User: The target is a thioredoxin family protein from Halobacteria, possibly a single domain of it.

Target sequence: MTANGGNGGGSLENERDKCGRSVPASVSDNPEKPLRVENADKLHEVIAAHGLVLVDCYTNGCTLCQAIEPVVGNVARATDATVVMVNPGNDLSLVERYNIRSVPTLLLFEDGNLVGRMADGFRGTDAVVAFVEETAS

Starting minibinder, 65 residues: PPNGAAHAAFRYLVELYRAKKRGDEKSAKKNKKEVLRLLEEAYKSGEFSKEDVENYKKQIEKILQ

Where does the binder sit?

Model: All structures and outcomes here are computed predictions, with no experimental check. The site includes the target's T59 to L64, its N87 to E96, and a loop from N99 to V103.

The binder's first helix places F10 among target T59, P88, G89, V95, I100, S102 and V103. Along that helix, H7 hydrogen-bonds to the backbone of target V103, and K21 forms a salt bridge with target E96. The binder's third helix adds hydrogen bonds through D52, N55, Y56 and Q59.

User: What happens with R11->E and E15->Q in the binder?

Model: Predicted binding is essentially unchanged, so the starting design stays. Both first-helix residues originally just graze target R101. E11 brushes target R101 and S102, while Q15 has no lasting contact, which suggests that charge matters little at this edge.

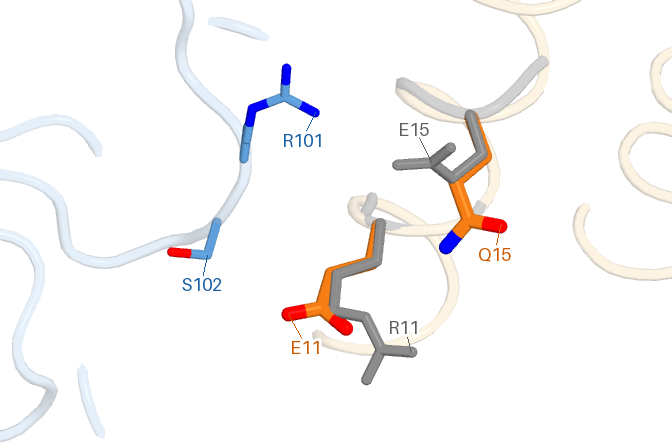
R11->E and E15->Q near target R101 and S102, with old side chains gray, new ones orange and target residues blue. These views use one predicted model apiece and draw its polar contacts as dashes; the text goes by what most predictions agree on, which may be fewer bonds.

User: And F48->M?

Model: It is predicted to be tolerated, with no advantage, and is not kept. F48, in a binder loop, rests against target N60, whereas methionine only skims N60 and G61. The ring's contact appears dispensable.

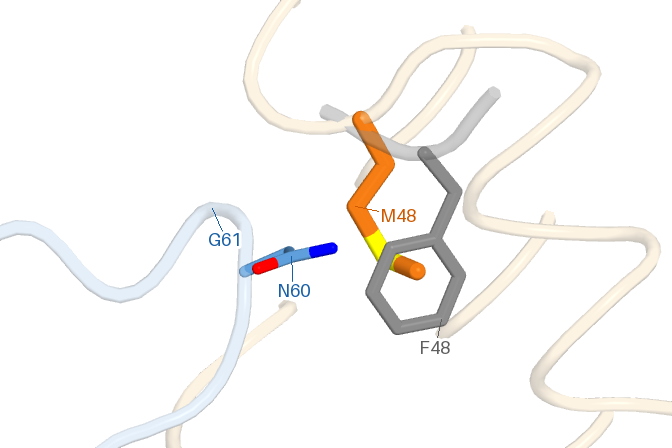
F48->M beside target N60 and G61.

User: What about A6->T, D52->S and N55->T together?

Model: This variant is a large predicted loss. In the first helix, position 6 moves from target G61 to C62. In the third, the shorter side chains give up the hydrogen bonds from D52 to target N60 and from N55 to target G89 and N90. Binder H7 also loses its bond to target V103. Losing these polar links is a plausible cause, though no single change can be blamed.

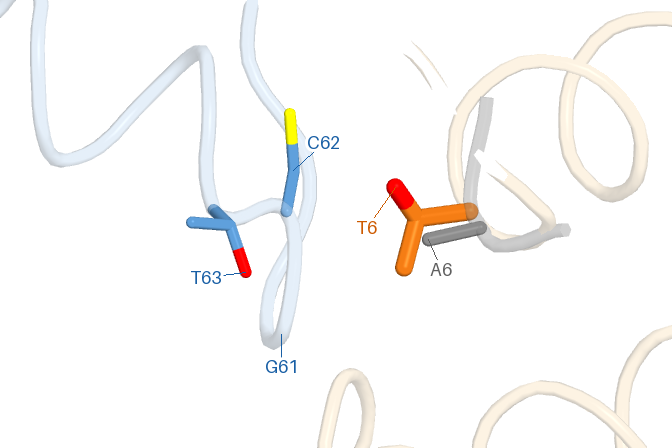
A6->T near target G61, C62 and T63, with the old binder laid onto the new pose.

User: How do H7->L and D52->T fare?

Model: Predicted binding is reduced. Leucine lies against target C62 but cannot make histidine's hydrogen bond to the V103 backbone. Binder T52 still touches target N60, without aspartate's hydrogen bond. Contact alone may be a poor substitute for one or both bonds.

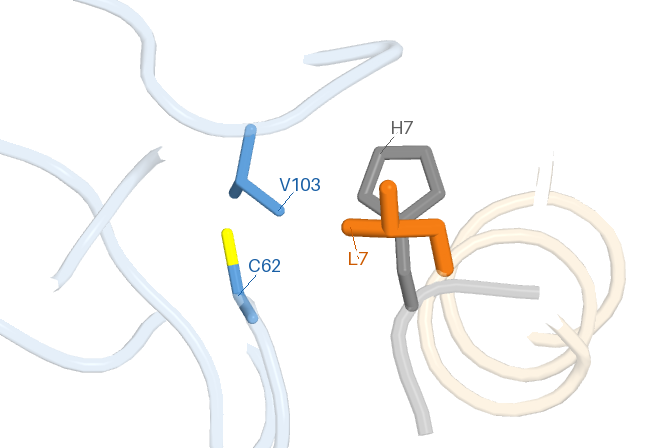
H7->L with target C62 and V103.

User: What does F10->S do?

Model: It is predicted to be severely damaging. Phenylalanine fills a largely nonpolar patch around target P88, V95 and V103, and with serine the binder can no longer be placed reliably. A small polar side chain probably leaves that patch uncovered.

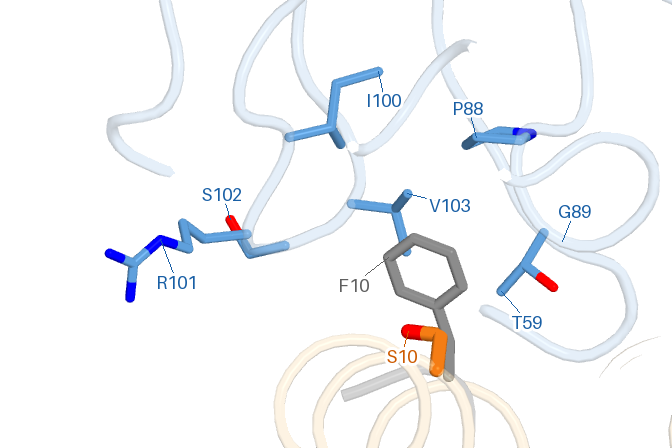
F10->S laid onto the earlier pose, among target residues including P88, I100 and V103.

User: And Y56->L, in the third helix?

Model: Predicted binding is about the same, and the starting design remains the best design so far. Leucine loses tyrosine's hydrogen bond to target T59 and makes no regular contact. Meanwhile binder P1 meets target L64 and binder Q59 settles against target N90, which may compensate.

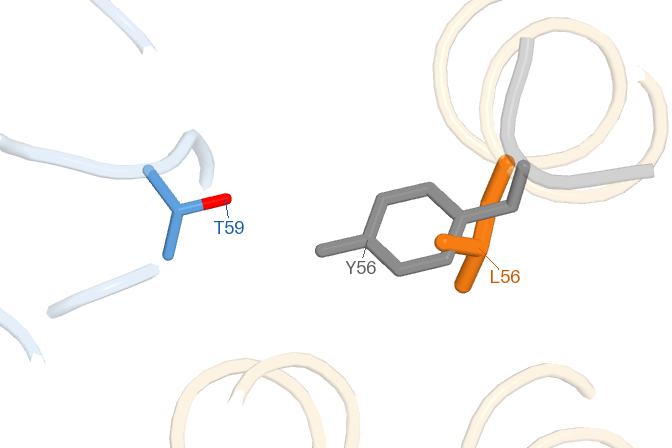
Y56->L near target T59.

User: What comes of A6->S with R22->K?

Model: The variant is expected to be a weaker binder. Alanine sits against target G61, and serine instead hydrogen-bonds to that backbone. Position 22, farther along the first helix, stays clear of the target either way. The contacts do not explain the decline, but an added hydrogen bond is evidently no guarantee.

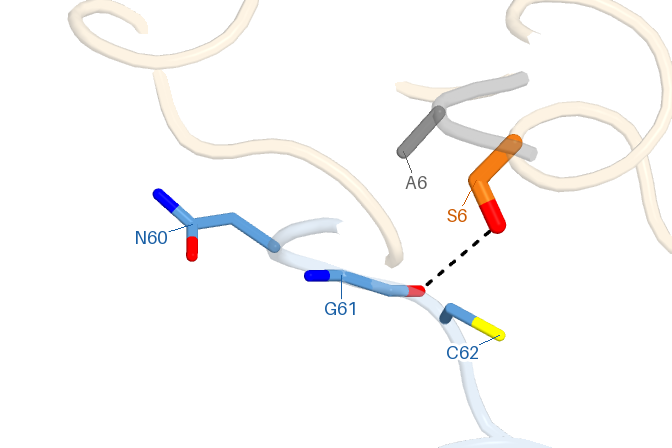
A6->S beside target N60, G61 and C62.

User: How about F10->T?

Model: Predicted binding is sharply reduced, and no dependable binding arrangement emerges. Threonine has one more methyl group than serine, but is presumably still far too small to cover target P88, V95 and V103 as the ring does.

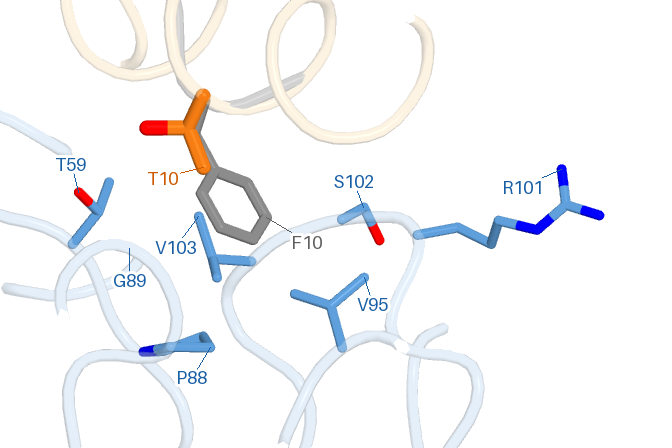
F10->T laid onto the earlier pose, among target residues including P88, V95 and V103.

User: And F10->S combined with R11->D?

Model: The pair is far inferior by the score, with the binder's position again uncertain. Aspartate could in principle attract target R101, which binder R11 only brushes, but it does not make up for the missing ring.

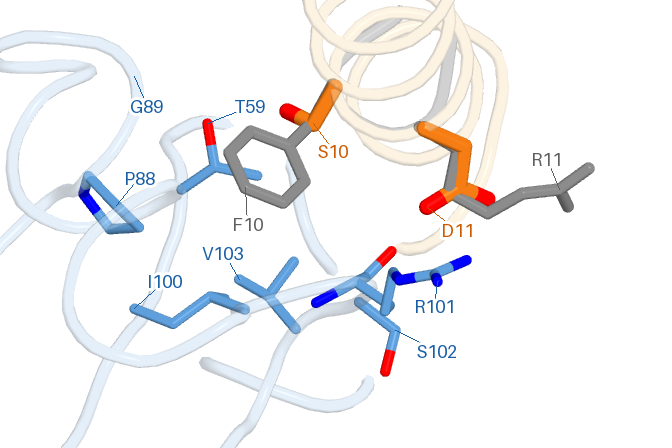
F10->S and R11->D laid onto the earlier pose, near target P88, R101 and V103.

User: What about L13->K and Y56->N?

Model: Together they give a predicted loss. First-helix L13 leans on target L92, while lysine instead hydrogen-bonds to the backbone of target G89. Binder N56 loses the bond to target T59. Giving up the nonpolar contact may be costly, although the two effects are not separated.

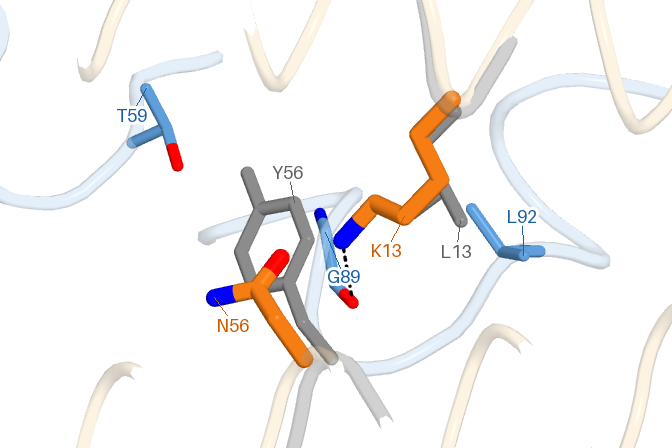
L13->K and Y56->N with target T59, G89 and L92.

User: How does a variant with A6->Q, E15->P and N55->L do?

Model: It is expected to be a much weaker binder. It has no trustworthy placement, so its contacts cannot be read. Glutamine may crowd target G61, proline may distort the binder's first helix, and leucine cannot supply asparagine's hydrogen bonds to target G89 and N90. Any of these could contribute.

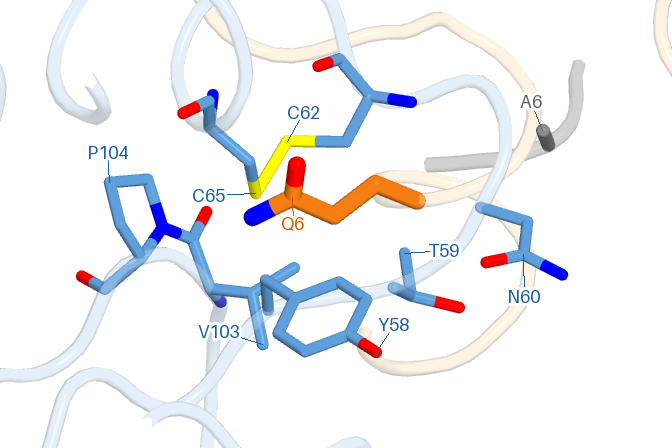
A6->Q laid onto the earlier pose, near target T59, N60, C62 and V103.

User: And L13->M alone?

Model: That change is predicted to be damaging, so the starting design still stands. Methionine touches target L92 just as leucine does, leaving no clear explanation in the contacts. Its greater flexibility is one possible cost.

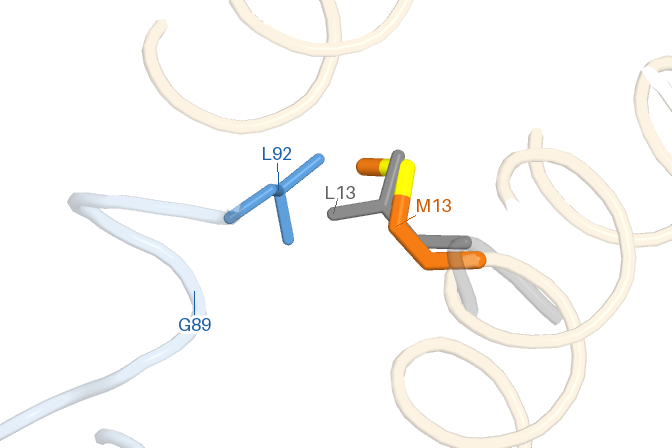
L13->M beside target G89 and L92.

User: What happens with N3->Q and R18->F?

Model: Predicted binding is improved, and this becomes the best design so far. First-helix R18 hydrogen-bonds to target N99 but holds its positive charge close to target R101. Phenylalanine gives up that bond, removes the like charge and lies against target V95 and R101. In the binder's opening loop, Q3 makes fuller contact with target L64 than N3 does. Less repulsion and more nonpolar contact may both help, but neither change is tested alone.

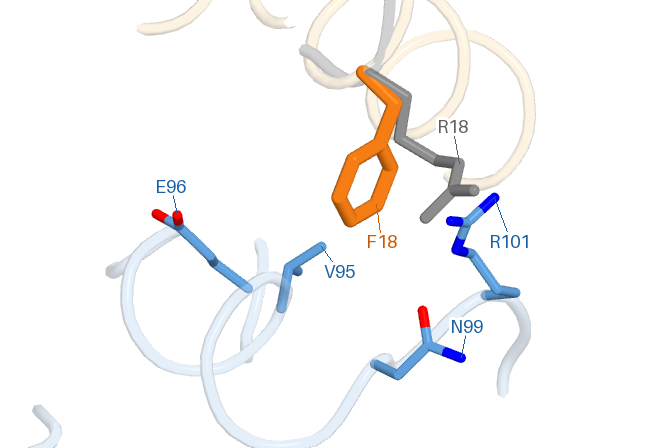
R18->F with target V95, E96, N99 and R101.

User: On that design, what does Y17->L do?

Model: It brings a predicted gain and is carried forward. This first-helix tyrosine touches target L92 and E96 and hydrogen-bonds to E96, whereas leucine settles on target V95. Binder Y56 also gains contact with target G89, and binder Q59 bonds to the backbone of target L92, though binder Q3 leaves target L64. The smaller nonpolar side chain may suit V95 and let the third helix seat better.

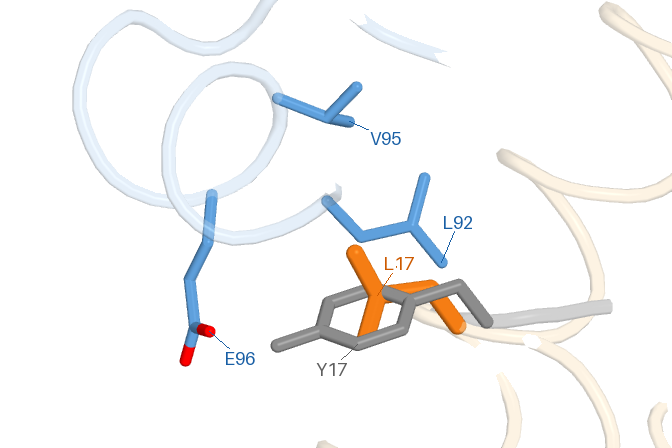
Y17->L beside target L92, V95 and E96.

User: What about H7->F, F10->L and E15->D?

Model: Against the best design so far, they are a large predicted loss. Binder F7 touches target V103 without histidine's hydrogen bond. Binder L10 keeps target T59 and V103 but loses P88, G89, V95 and S102, and binder D15 has no lasting contact. The shrunken patch and missing bond are likely contributors, consistent with earlier changes at positions 7 and 10.

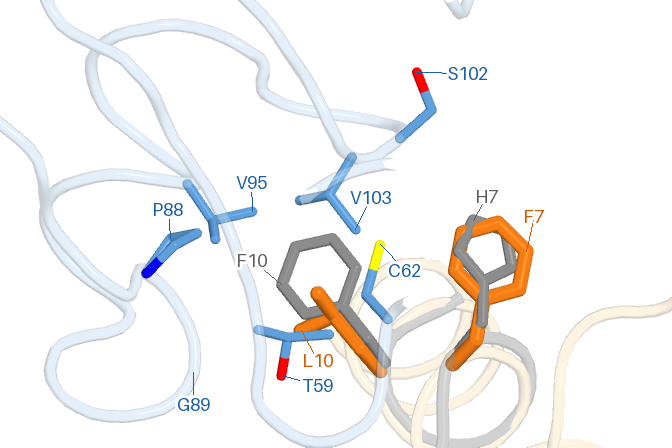
F10->L and H7->F among target residues including T59, P88, V95 and V103.

User: And F10->Y, R11->D and F18->L?

Model: This variant is inferior by the score. Tyrosine preserves the ring's contacts and adds a hydrogen bond to the backbone of target I100. However, binder R11 now bonds to the backbone of target R101 and touches S102, and aspartate loses both interactions. Binder L18 keeps target R101 but loses V95. Those losses, or the cost of burying a hydroxyl, may outweigh the new bond.

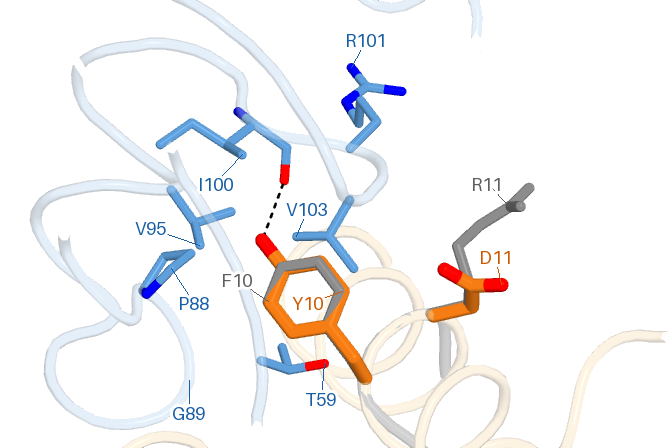
F10->Y and R11->D near target V95, I100, R101 and V103.

User: How do P1->L and Y56->S compare?

Model: Predicted binding is reduced. At the binder's tip, leucine touches target L64 as proline does. Serine loses tyrosine's contact with target G89, and binder D52 no longer rests against target N60. This hints at a looser third helix, without ruling out an effect of position 1.

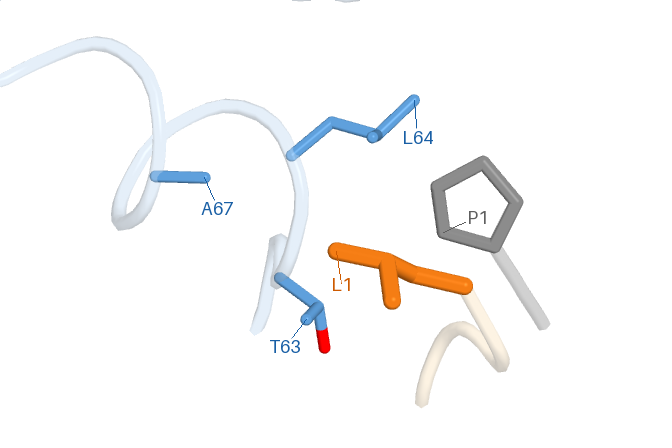
P1->L near target T63, L64 and A67.

User: What about Y56->V by itself?

Model: It is predicted to be highly damaging and is not kept. Valine loses the contact with target G89. Yet leucine also lacks target contact here and is tolerated in the starting design, so lost contact may be only part of the reason. Valine's branched shape may suit the helix poorly, or tyrosine may matter more in the current design.

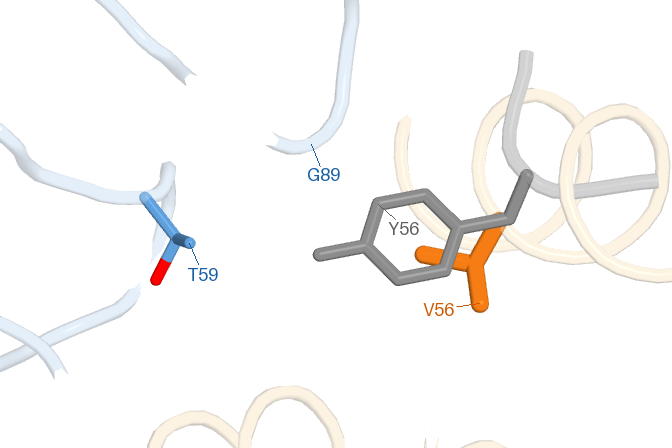
Y56->V with target T59 and G89.

User: And L13->F, A28->V and E41->K?

Model: The combination is predicted to be advantageous, and all three changes are kept. Position 13 shifts from target L92 to G89, whose exposed backbone may suit a flat ring. Binder F10 gains target I100 but loses T59 and G89, while binder H7 and N55 gain contact with target V103 and N90, respectively. Positions 28 and 41, in the second helix, make no regular target contact before or after. They could still influence the fold, so F13 cannot take sole credit.

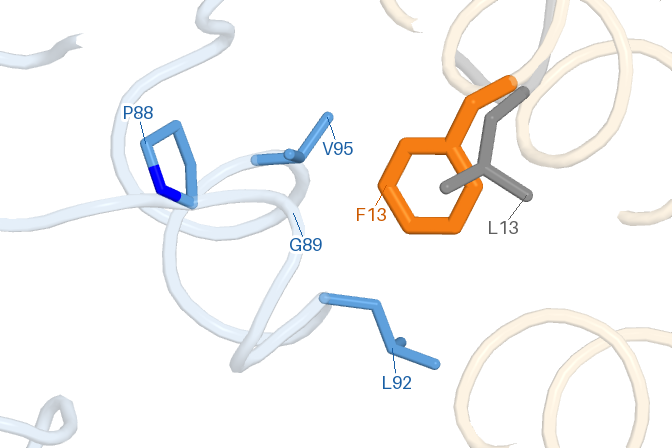
L13->F among target P88, G89, L92 and V95.

User: Which design is best overall?

Model: It is the one carrying N3->Q, L13->F, Y17->L, R18->F, A28->V and E41->K. It is expected to be a much stronger binder than the starting design, and its interface is predicted with confidence.

Final sequence: PPQGAAHAAFRYFVELLFAKKRGDEKSVKKNKKEVLRLLEKAYKSGEFSKEDVENYKKQIEKILQ

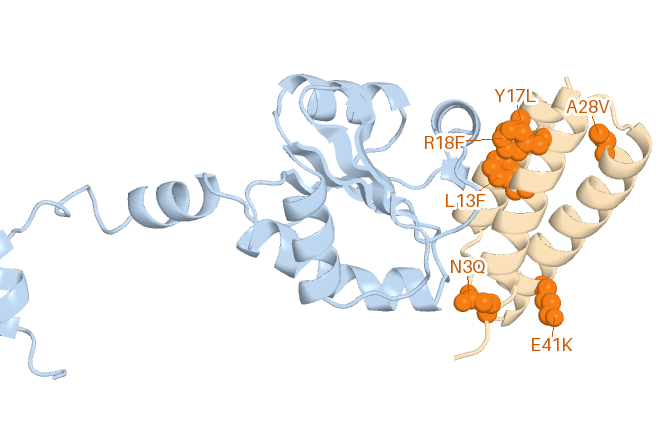
The whole final complex, with the target pale blue, the binder pale orange and side chains that differ from the start as orange spheres.

User: What does this target want from a binder?

Model: The predictions favor a nonpolar first-helix face centered on F10, whose ring covers target P88, V95, I100, S102 and V103. Binder V14, L17 and F18 gather around target V95, with F13 on target G89. Of the retained changes, only leucine at 17 shows its benefit in isolation.

Around that core, they favor keeping polar partners: binder H7 for the backbone of target V103, D52 for target N60 and N55 for target N90, although this evidence comes from combined changes. Binder K21 pairs with target E96, and Q59 bonds to the backbone of target N90 and L92, but neither is varied. The best design also keeps a small alanine at 6 against target G61, and tyrosine at 56 against target T59 and G89.

The predictions argue most clearly against small polar residues at binder position 10, valine at 56 and methionine at 13. More tentatively, they disfavor enlarging position 6, putting proline inside the first helix, and leaving a positive charge at 18 beside target R101.